Biochemist: We have a 75-residue minibinder and its target, an antitoxin VbhA domain-containing protein from Rathayibacter.

Target sequence: MSFNSRRWQVRTIVARVQATAAVGTAGLDTAARADRKLEILRIADGVDAGRVSNDEAVAAFERLAEELRPHSEGSLGSAGC

Starting design: SPLARRRERIIDRTVRRILRENPKADFDPDDLREDARNFFEAMLEGEEEEPSEEELERIAARFIRLVHEAVRAAA

Computed backbone of the complex, before any changes:
């Protein structure tokens, strides 16, 4: 039996991919991007170790993705113009 | 095994296509490969018969679509 298949539900994999895509496309500087990628890895490590449930991981990945969404309003003034 | 080798070749091709189609997303190839492996394992969980090449290709296509949709939502 594989502990990976029992720990990683499809929805959790989807949520991780969504968070990863958000980090990659958010236009973050190198340090900020590395920090966010490390957070994704910490959550994933928790899932692999059985310390983080699939429900908890989905919520954490979804929160991370939502924090990075750029299109909540579309104002040009938010970039310091 | 021939089946394990075929799955890995499909995963490699899938990762390369995702990286090519989403160049600005800055995916790490090794992380994406691990996501793909986990996705295949989850989709095939409980299967007692060997998956056909067609089934493996359908799983790969779904993973590509999931990634593309994730990139779109993030844009």

How does the binder sit?

Structural biologist: The structures and binding outcomes here are all computational predictions, not experimental measurements. The binder's second and third helices cover a hydrophobic stretch of target helix, including Ile13, Val14 and Val17. Binder Asp35 forms a salt bridge with target Arg16. From a binder loop, Phe27 rests on target Thr20 and Ala21, while Asp26 pairs with target Arg33 and Lys37.

Biochemist: What does Phe27Asp + Glu45Gln do to the binder?

Structural biologist: Phe27 covers target Thr20 and Ala21; Glu45, also in a loop, has no steady partner. The candidate is far less likely to bind, by the model, and has no reliable pose. Putting a charge on a largely nonpolar patch is a plausible cause, though the changes aren't separated.

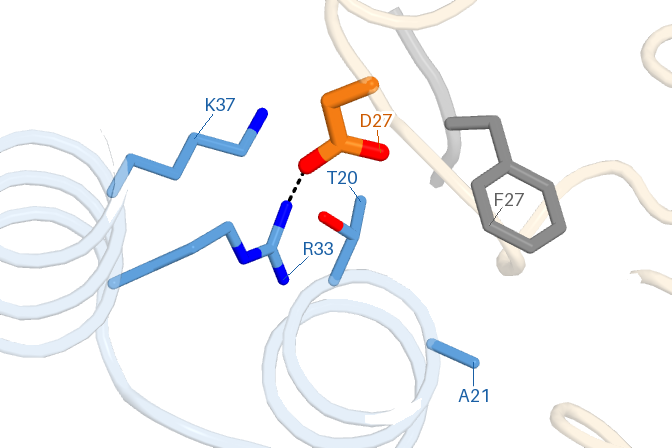
Phe27Asp near target Thr20, Ala21, Arg33 and Lys37, with the old side chain gray, the new one orange and target residues blue. Each close-up shows one of several predicted models, with close polar atoms joined by dashes; the discussion ignores those that don't recur across predictions.

Biochemist: And Glu34Asp + Val67Ala?

Structural biologist: Glu34, in the second helix, makes no lasting target contact; Val67, in the third, sits against target Val17. This is a better predicted binder and becomes the current lead. Asp34 still has no partner and Ala67 only grazes Val17, but binder Phe27 now reaches Val17 and binder Asp31 pairs with target Arg16. Shorter side chains may let the binder settle differently.

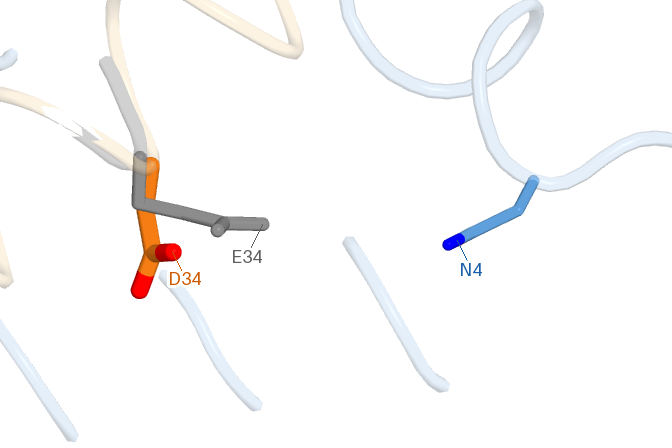
Glu34Asp with target Asn4.

Biochemist: What about Phe27Val + Asp31Asn?

Structural biologist: Phe27 lies across target Val17, Thr20 and Ala21, and Asp31 has that new salt bridge. The pair is strongly disfavored by the calculation. Val27 just brushes Thr20, and Asn31 only skims target Arg16 and Leu41. Lost packing, lost charge or both could be responsible.

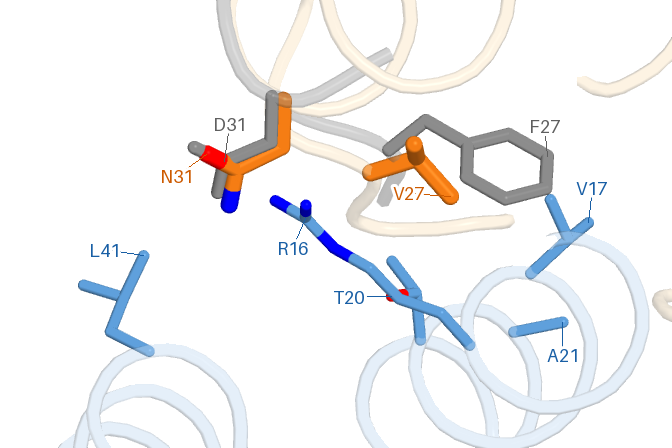
Phe27Val + Asp31Asn with target Arg16, Val17, Thr20, Ala21 and Leu41.

Biochemist: How does Glu41Asp + Ala42Val fare?

Structural biologist: In the second helix, Glu41 has no steady partner and Ala42 lightly touches target Trp8, Val10 and Ile13. The candidate is predicted to bind much worse. The contacts scarcely change, so they don't explain it, though both replacements are generally poorer helix formers.

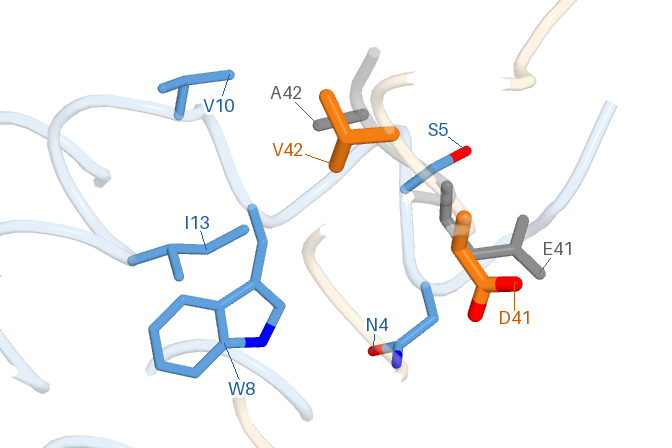
Ala42Val + Glu41Asp with target Asn4, Ser5, Trp8, Val10 and Ile13.

Biochemist: Suppose the loops take Ala25Lys + Glu45His.

Structural biologist: Ala25 grazes target Thr20, Gly24 and Thr25, while Glu45 holds nothing steadily. This is computed to be very unfavorable. His45 finds no partner. Lys25 and binder Ala74 meet target Thr25, and binder Asp28 and Asp31 replace Asp26 in pairing with target Lys37. Meanwhile Asp31 loses target Arg16 and Phe27 loses target Val17, so the rearrangement apparently costs more than it brings.

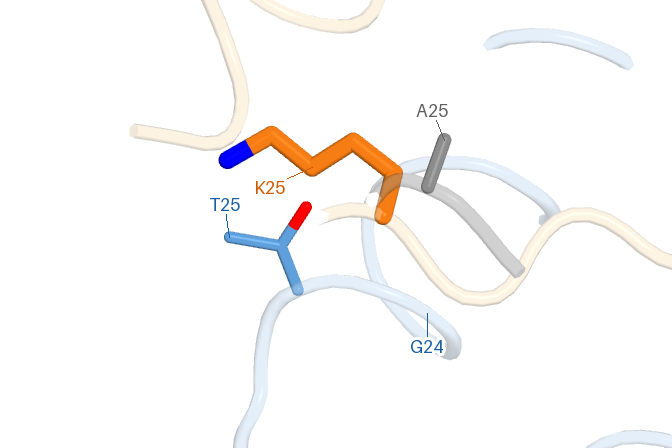
Ala25Lys with target Gly24 and Thr25.

Biochemist: What happens with Asp35Trp + Glu41Gln?

Structural biologist: Asp35 lies against target Arg16 and Val17 and pairs with the arginine; Glu41 has no regular contact. The result is a far poorer predicted binder that the model cannot place confidently. Tryptophan can't make that salt bridge and may crowd the site.

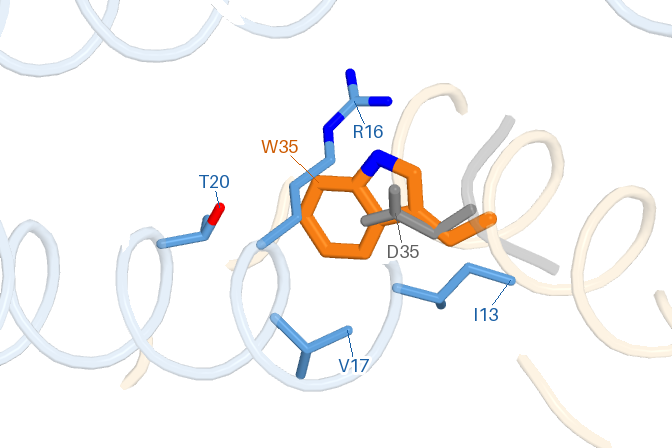
Asp35Trp with target Ile13, Arg16, Val17 and Thr20.

Biochemist: And Ala70Ile + Ala73Tyr, in the third helix?

Structural biologist: Ala70 nestles against target Val17 and Gln18, and Ala73 has a backbone hydrogen bond with target Arg69. By the model, binding becomes much less likely, and no dependable pose emerges. Extra bulk where alanine already meets the target could hold the helices apart.

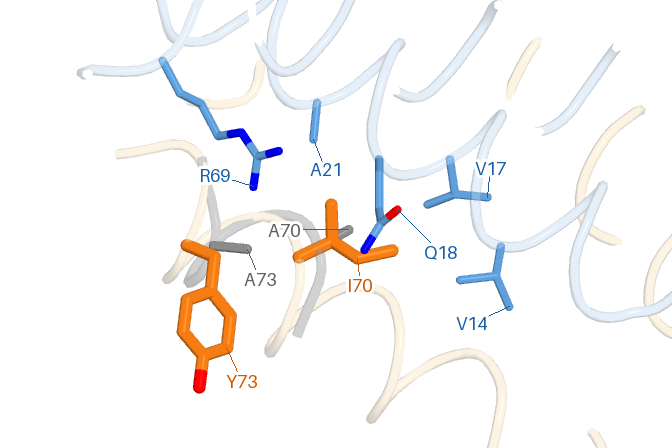
Ala70Ile + Ala73Tyr with target Val14, Val17, Gln18, Ala21 and Arg69.

Biochemist: What of Lys24Gln + Leu66Ile?

Structural biologist: Loop residue Lys24 skims target Gly24 and Thr25; Leu66, in the third helix, rests on target Val14. The calculation favors this pair, making it the current lead. Gln24 touches just as lightly, while Ile66 spans target Val14 and Val17, and Ala73 loses its hydrogen bond. Isoleucine may fit the valines better, but removing a positive charge near a basic target surface could also help.

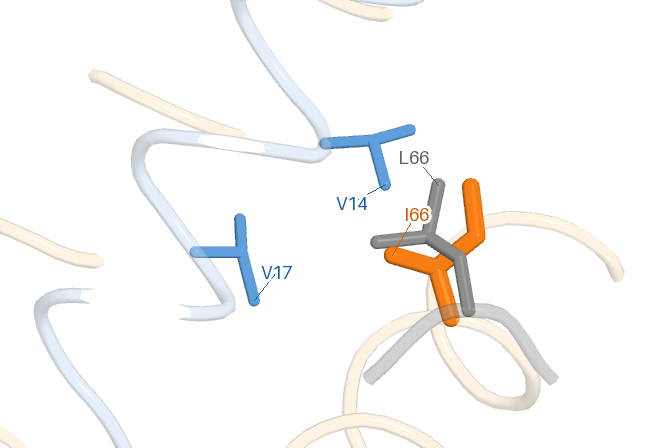
Leu66Ile with target Val14 and Val17.

Biochemist: What if Asp34Glu + Ile66Leu restores two original residues?

Structural biologist: Asp34 now brushes target Arg16, and Ile66 covers both valines. The candidate is predicted to bind worse. Glu34 and Leu66 keep those same contacts, so the reason is unclear, and reaching Val17 isn't unique to isoleucine.

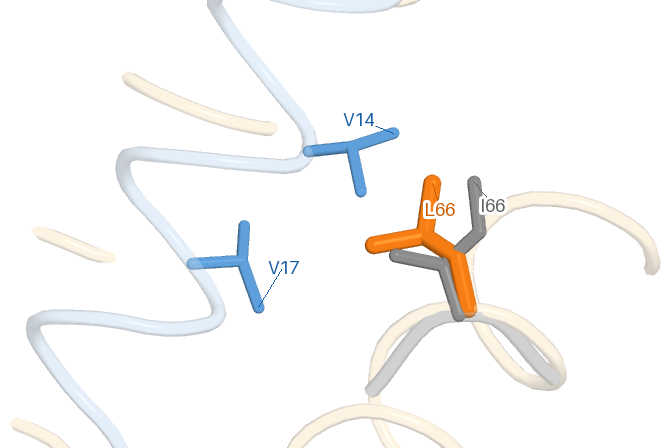
Ile66Leu with target Val14 and Val17.

Biochemist: How about Asn38Gly + Ala70Gln?

Structural biologist: Asn38, in the second helix, leans on target Trp8 and Ile13; Ala70 meets target Val17 and Gln18. The calculation strongly disfavors the candidate and leaves its placement uncertain. Glycine removes packing and can loosen a helix, while glutamine may be too large at 70.

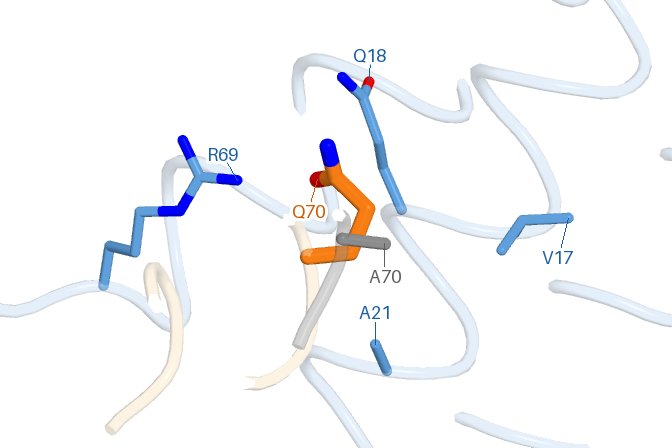
Ala70Gln with target Val17, Gln18, Ala21 and Arg69.

Biochemist: And Gln24Asn + Asn38Gln?

Structural biologist: Gln24 grazes target Gly24 and Thr25, and Asn38 sits on target Trp8 and Ile13. Exchanging these amides gives a much poorer predicted binder. Both keep their partners, leaving the drop unexplained, although side-chain length may matter at either site.

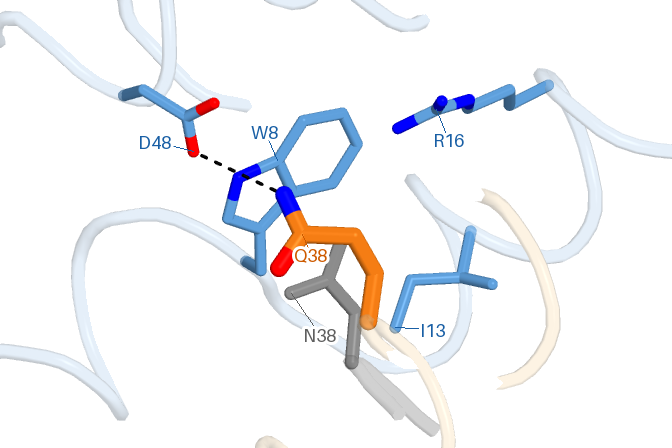
Asn38Gln with target Trp8, Ile13, Arg16 and Asp48.

Biochemist: What does Ala42Val + Ala70Thr do?

Structural biologist: Ala42 sits lightly by target Trp8, Val10 and Ile13, and Ala70 against target Val17 and Gln18. The combination is computed to be highly unfavorable. Val42 presses on target Phe3, Val10 and Ile13, and binder Glu41 also reaches Phe3, but Asn38 loses Trp8. Thr70 trades Val17 for target Ala21. The branched side chains may nudge the binder out of position despite the added contacts.

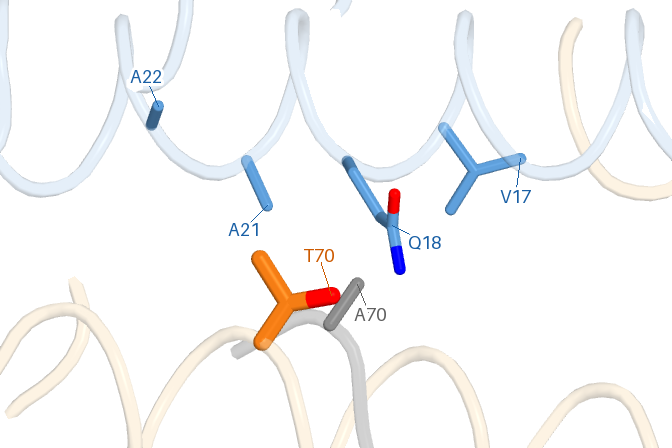
Ala70Thr with target Val17, Gln18, Ala21 and Ala22.

Biochemist: What about Asp35Glu + Phe63Lys?

Structural biologist: Asp35 pairs with target Arg16, and both it and third-helix Phe63 touch target Val17. The model makes this candidate far less likely to bind, with no trustworthy pose. Glutamate keeps the charge but may be too long, and lysine brings a charge beside a hydrophobic surface.

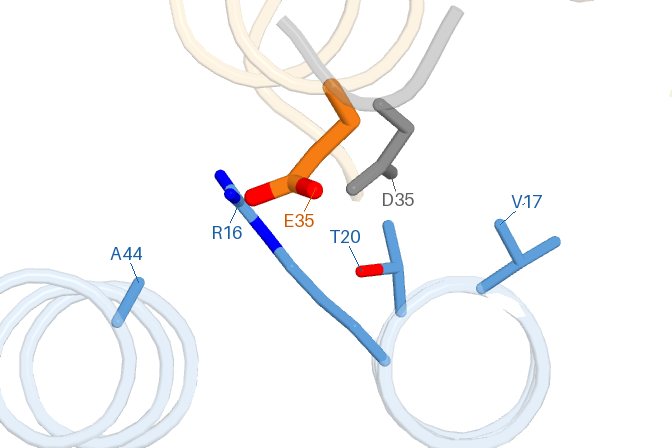
Asp35Glu laid onto the earlier design's pose, with target Arg16, Val17, Thr20 and Ala44.

Biochemist: And Ala42Pro + Ile66Ala?

Structural biologist: Ala42 skims target Trp8, Val10 and Ile13, while Ile66 covers target Val14 and Val17. Predicted binding is far worse, and the complex has no settled arrangement. Proline probably disrupts the second helix, and alanine would leave the valines poorly covered.

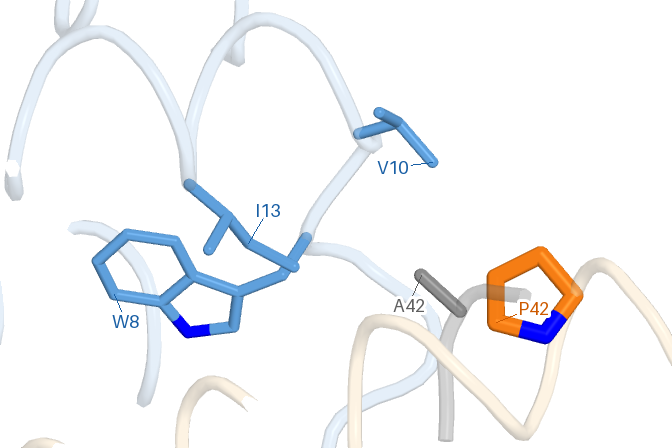
Ala42Pro with target Trp8, Val10 and Ile13.

Biochemist: How does Glu45Ala + Phe63Trp compare?

Structural biologist: In the current lead, Glu45 lies against target Arg7 in a salt bridge, and Phe63 contacts target Val17. This one is disfavored by the calculation. Ala45 has no partner; Trp63 adds target Ile13, but binder Asp35 comes off Val17. The larger ring may not make up for the lost charge pair.

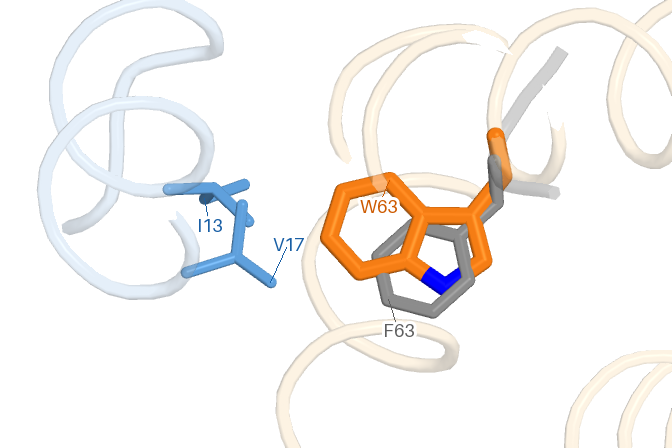
Phe63Trp with target Ile13 and Val17.

Biochemist: What happens with Phe39Leu + Ala73Arg?

Structural biologist: Phe39, in the second helix, rests on target Ile13, and Ala73 has no steady contact. The candidate is more likely to bind, by the model, and takes over as the current lead. Leu39 reaches target Val10 as well as Ile13, Arg73 brushes target Gln18 and Arg69, and binder Phe63 eases off Val17. Leucine may suit this aliphatic patch better than a rigid ring, though arginine could contribute too.

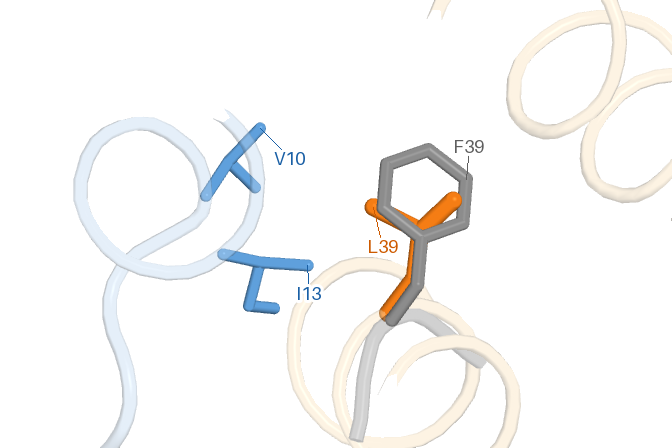
Phe39Leu with target Val10 and Ile13.

Biochemist: And Phe27His + Phe63Arg?

Structural biologist: Phe27 covers target Thr20 and Ala21, whereas Phe63 now only grazes target Val17. This is a far poorer predicted binder, without a convincing pose. Both sites become more polar, which could weaken the loop's packing or the binder's own core.

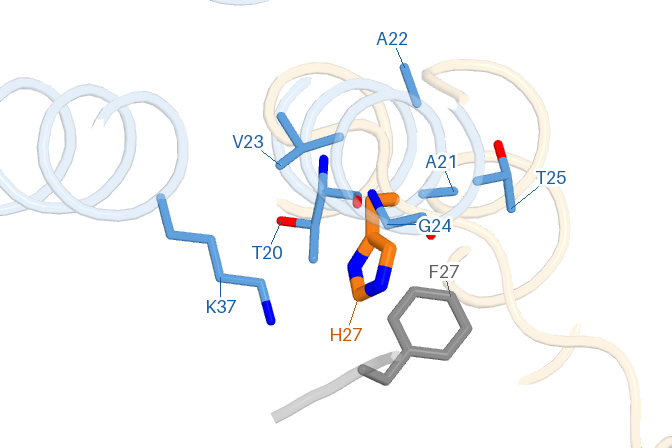
Phe27His laid onto the earlier design's pose, with target Thr20, Ala21, Ala22, Val23, Gly24, Thr25 and Lys37.

Biochemist: What about Asp26His + Phe63His?

Structural biologist: Asp26 pairs with target Arg33 and Lys37 and has a backbone hydrogen bond with the latter; Phe63 skims target Val17. The candidate is predicted to bind about equally well, so the current lead stays. His26 rests on target Gly24, His63 has no steady contact, and binder Arg73 sits near the like-charged target Arg69. Those salt bridges appear replaceable, unless the changes offset each other.

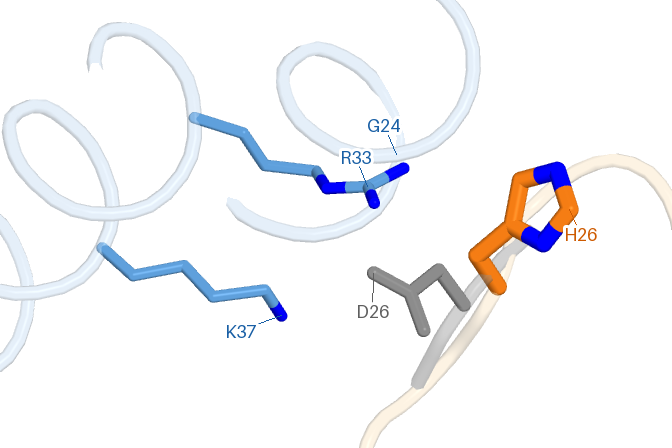
Asp26His with target Gly24, Arg33 and Lys37.

Biochemist: Which design is best overall?

Structural biologist: The one carrying Lys24Gln + Glu34Asp + Phe39Leu + Leu66Ile + Val67Ala + Ala73Arg. It is predicted to bind far better than the start, and its modelled interface is confident.

Final design: SPLARRRERIIDRTVRRILRENPQADFDPDDLRDDARNLFEAMLEGEEEEPSEEELERIAARFIRIAHEAVRRAA

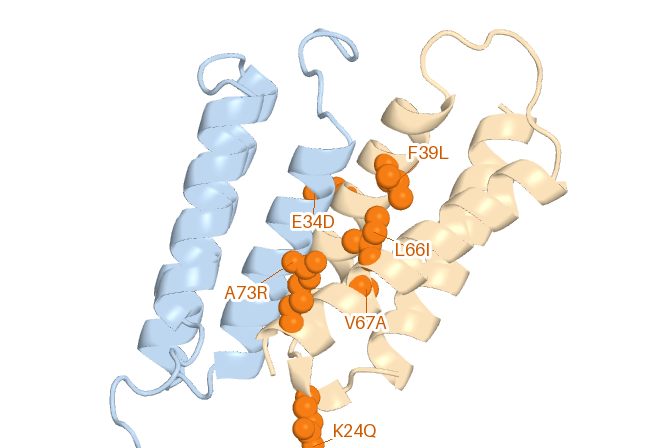
The whole final complex, with the target pale blue, the binder pale orange and side chains that differ from the start as orange spheres.

Biochemist: So what does this target want from a binder?

Structural biologist: The predictions favor close hydrophobic cover of its helix: binder Leu39 on target Val10 and Ile13, Ile66 on Val14 and Val17, and Phe27 on Thr20 and Ala21. Compact residues complete the fit, with binder Asn38 against target Trp8 and Ile13 and Ala70 against Val17 and Gln18. Around that surface they favor acids facing the target's arginines: binder Asp31 and Asp35 at Arg16, and Glu45 at Arg7. Binder Asp26, facing target Arg33 and Lys37, seems less essential.

Since the changes come in pairs, single-position lessons remain inferences. Still, the predictions argue against enlarging binder Ala70, putting valine or proline at 42, replacing Phe27 with something smaller or more polar, resizing Asp35 or Asn38, or placing lysine or arginine at 63. Added contacts are no guarantee of better predicted binding, especially when established packing or salt bridges disappear in exchange.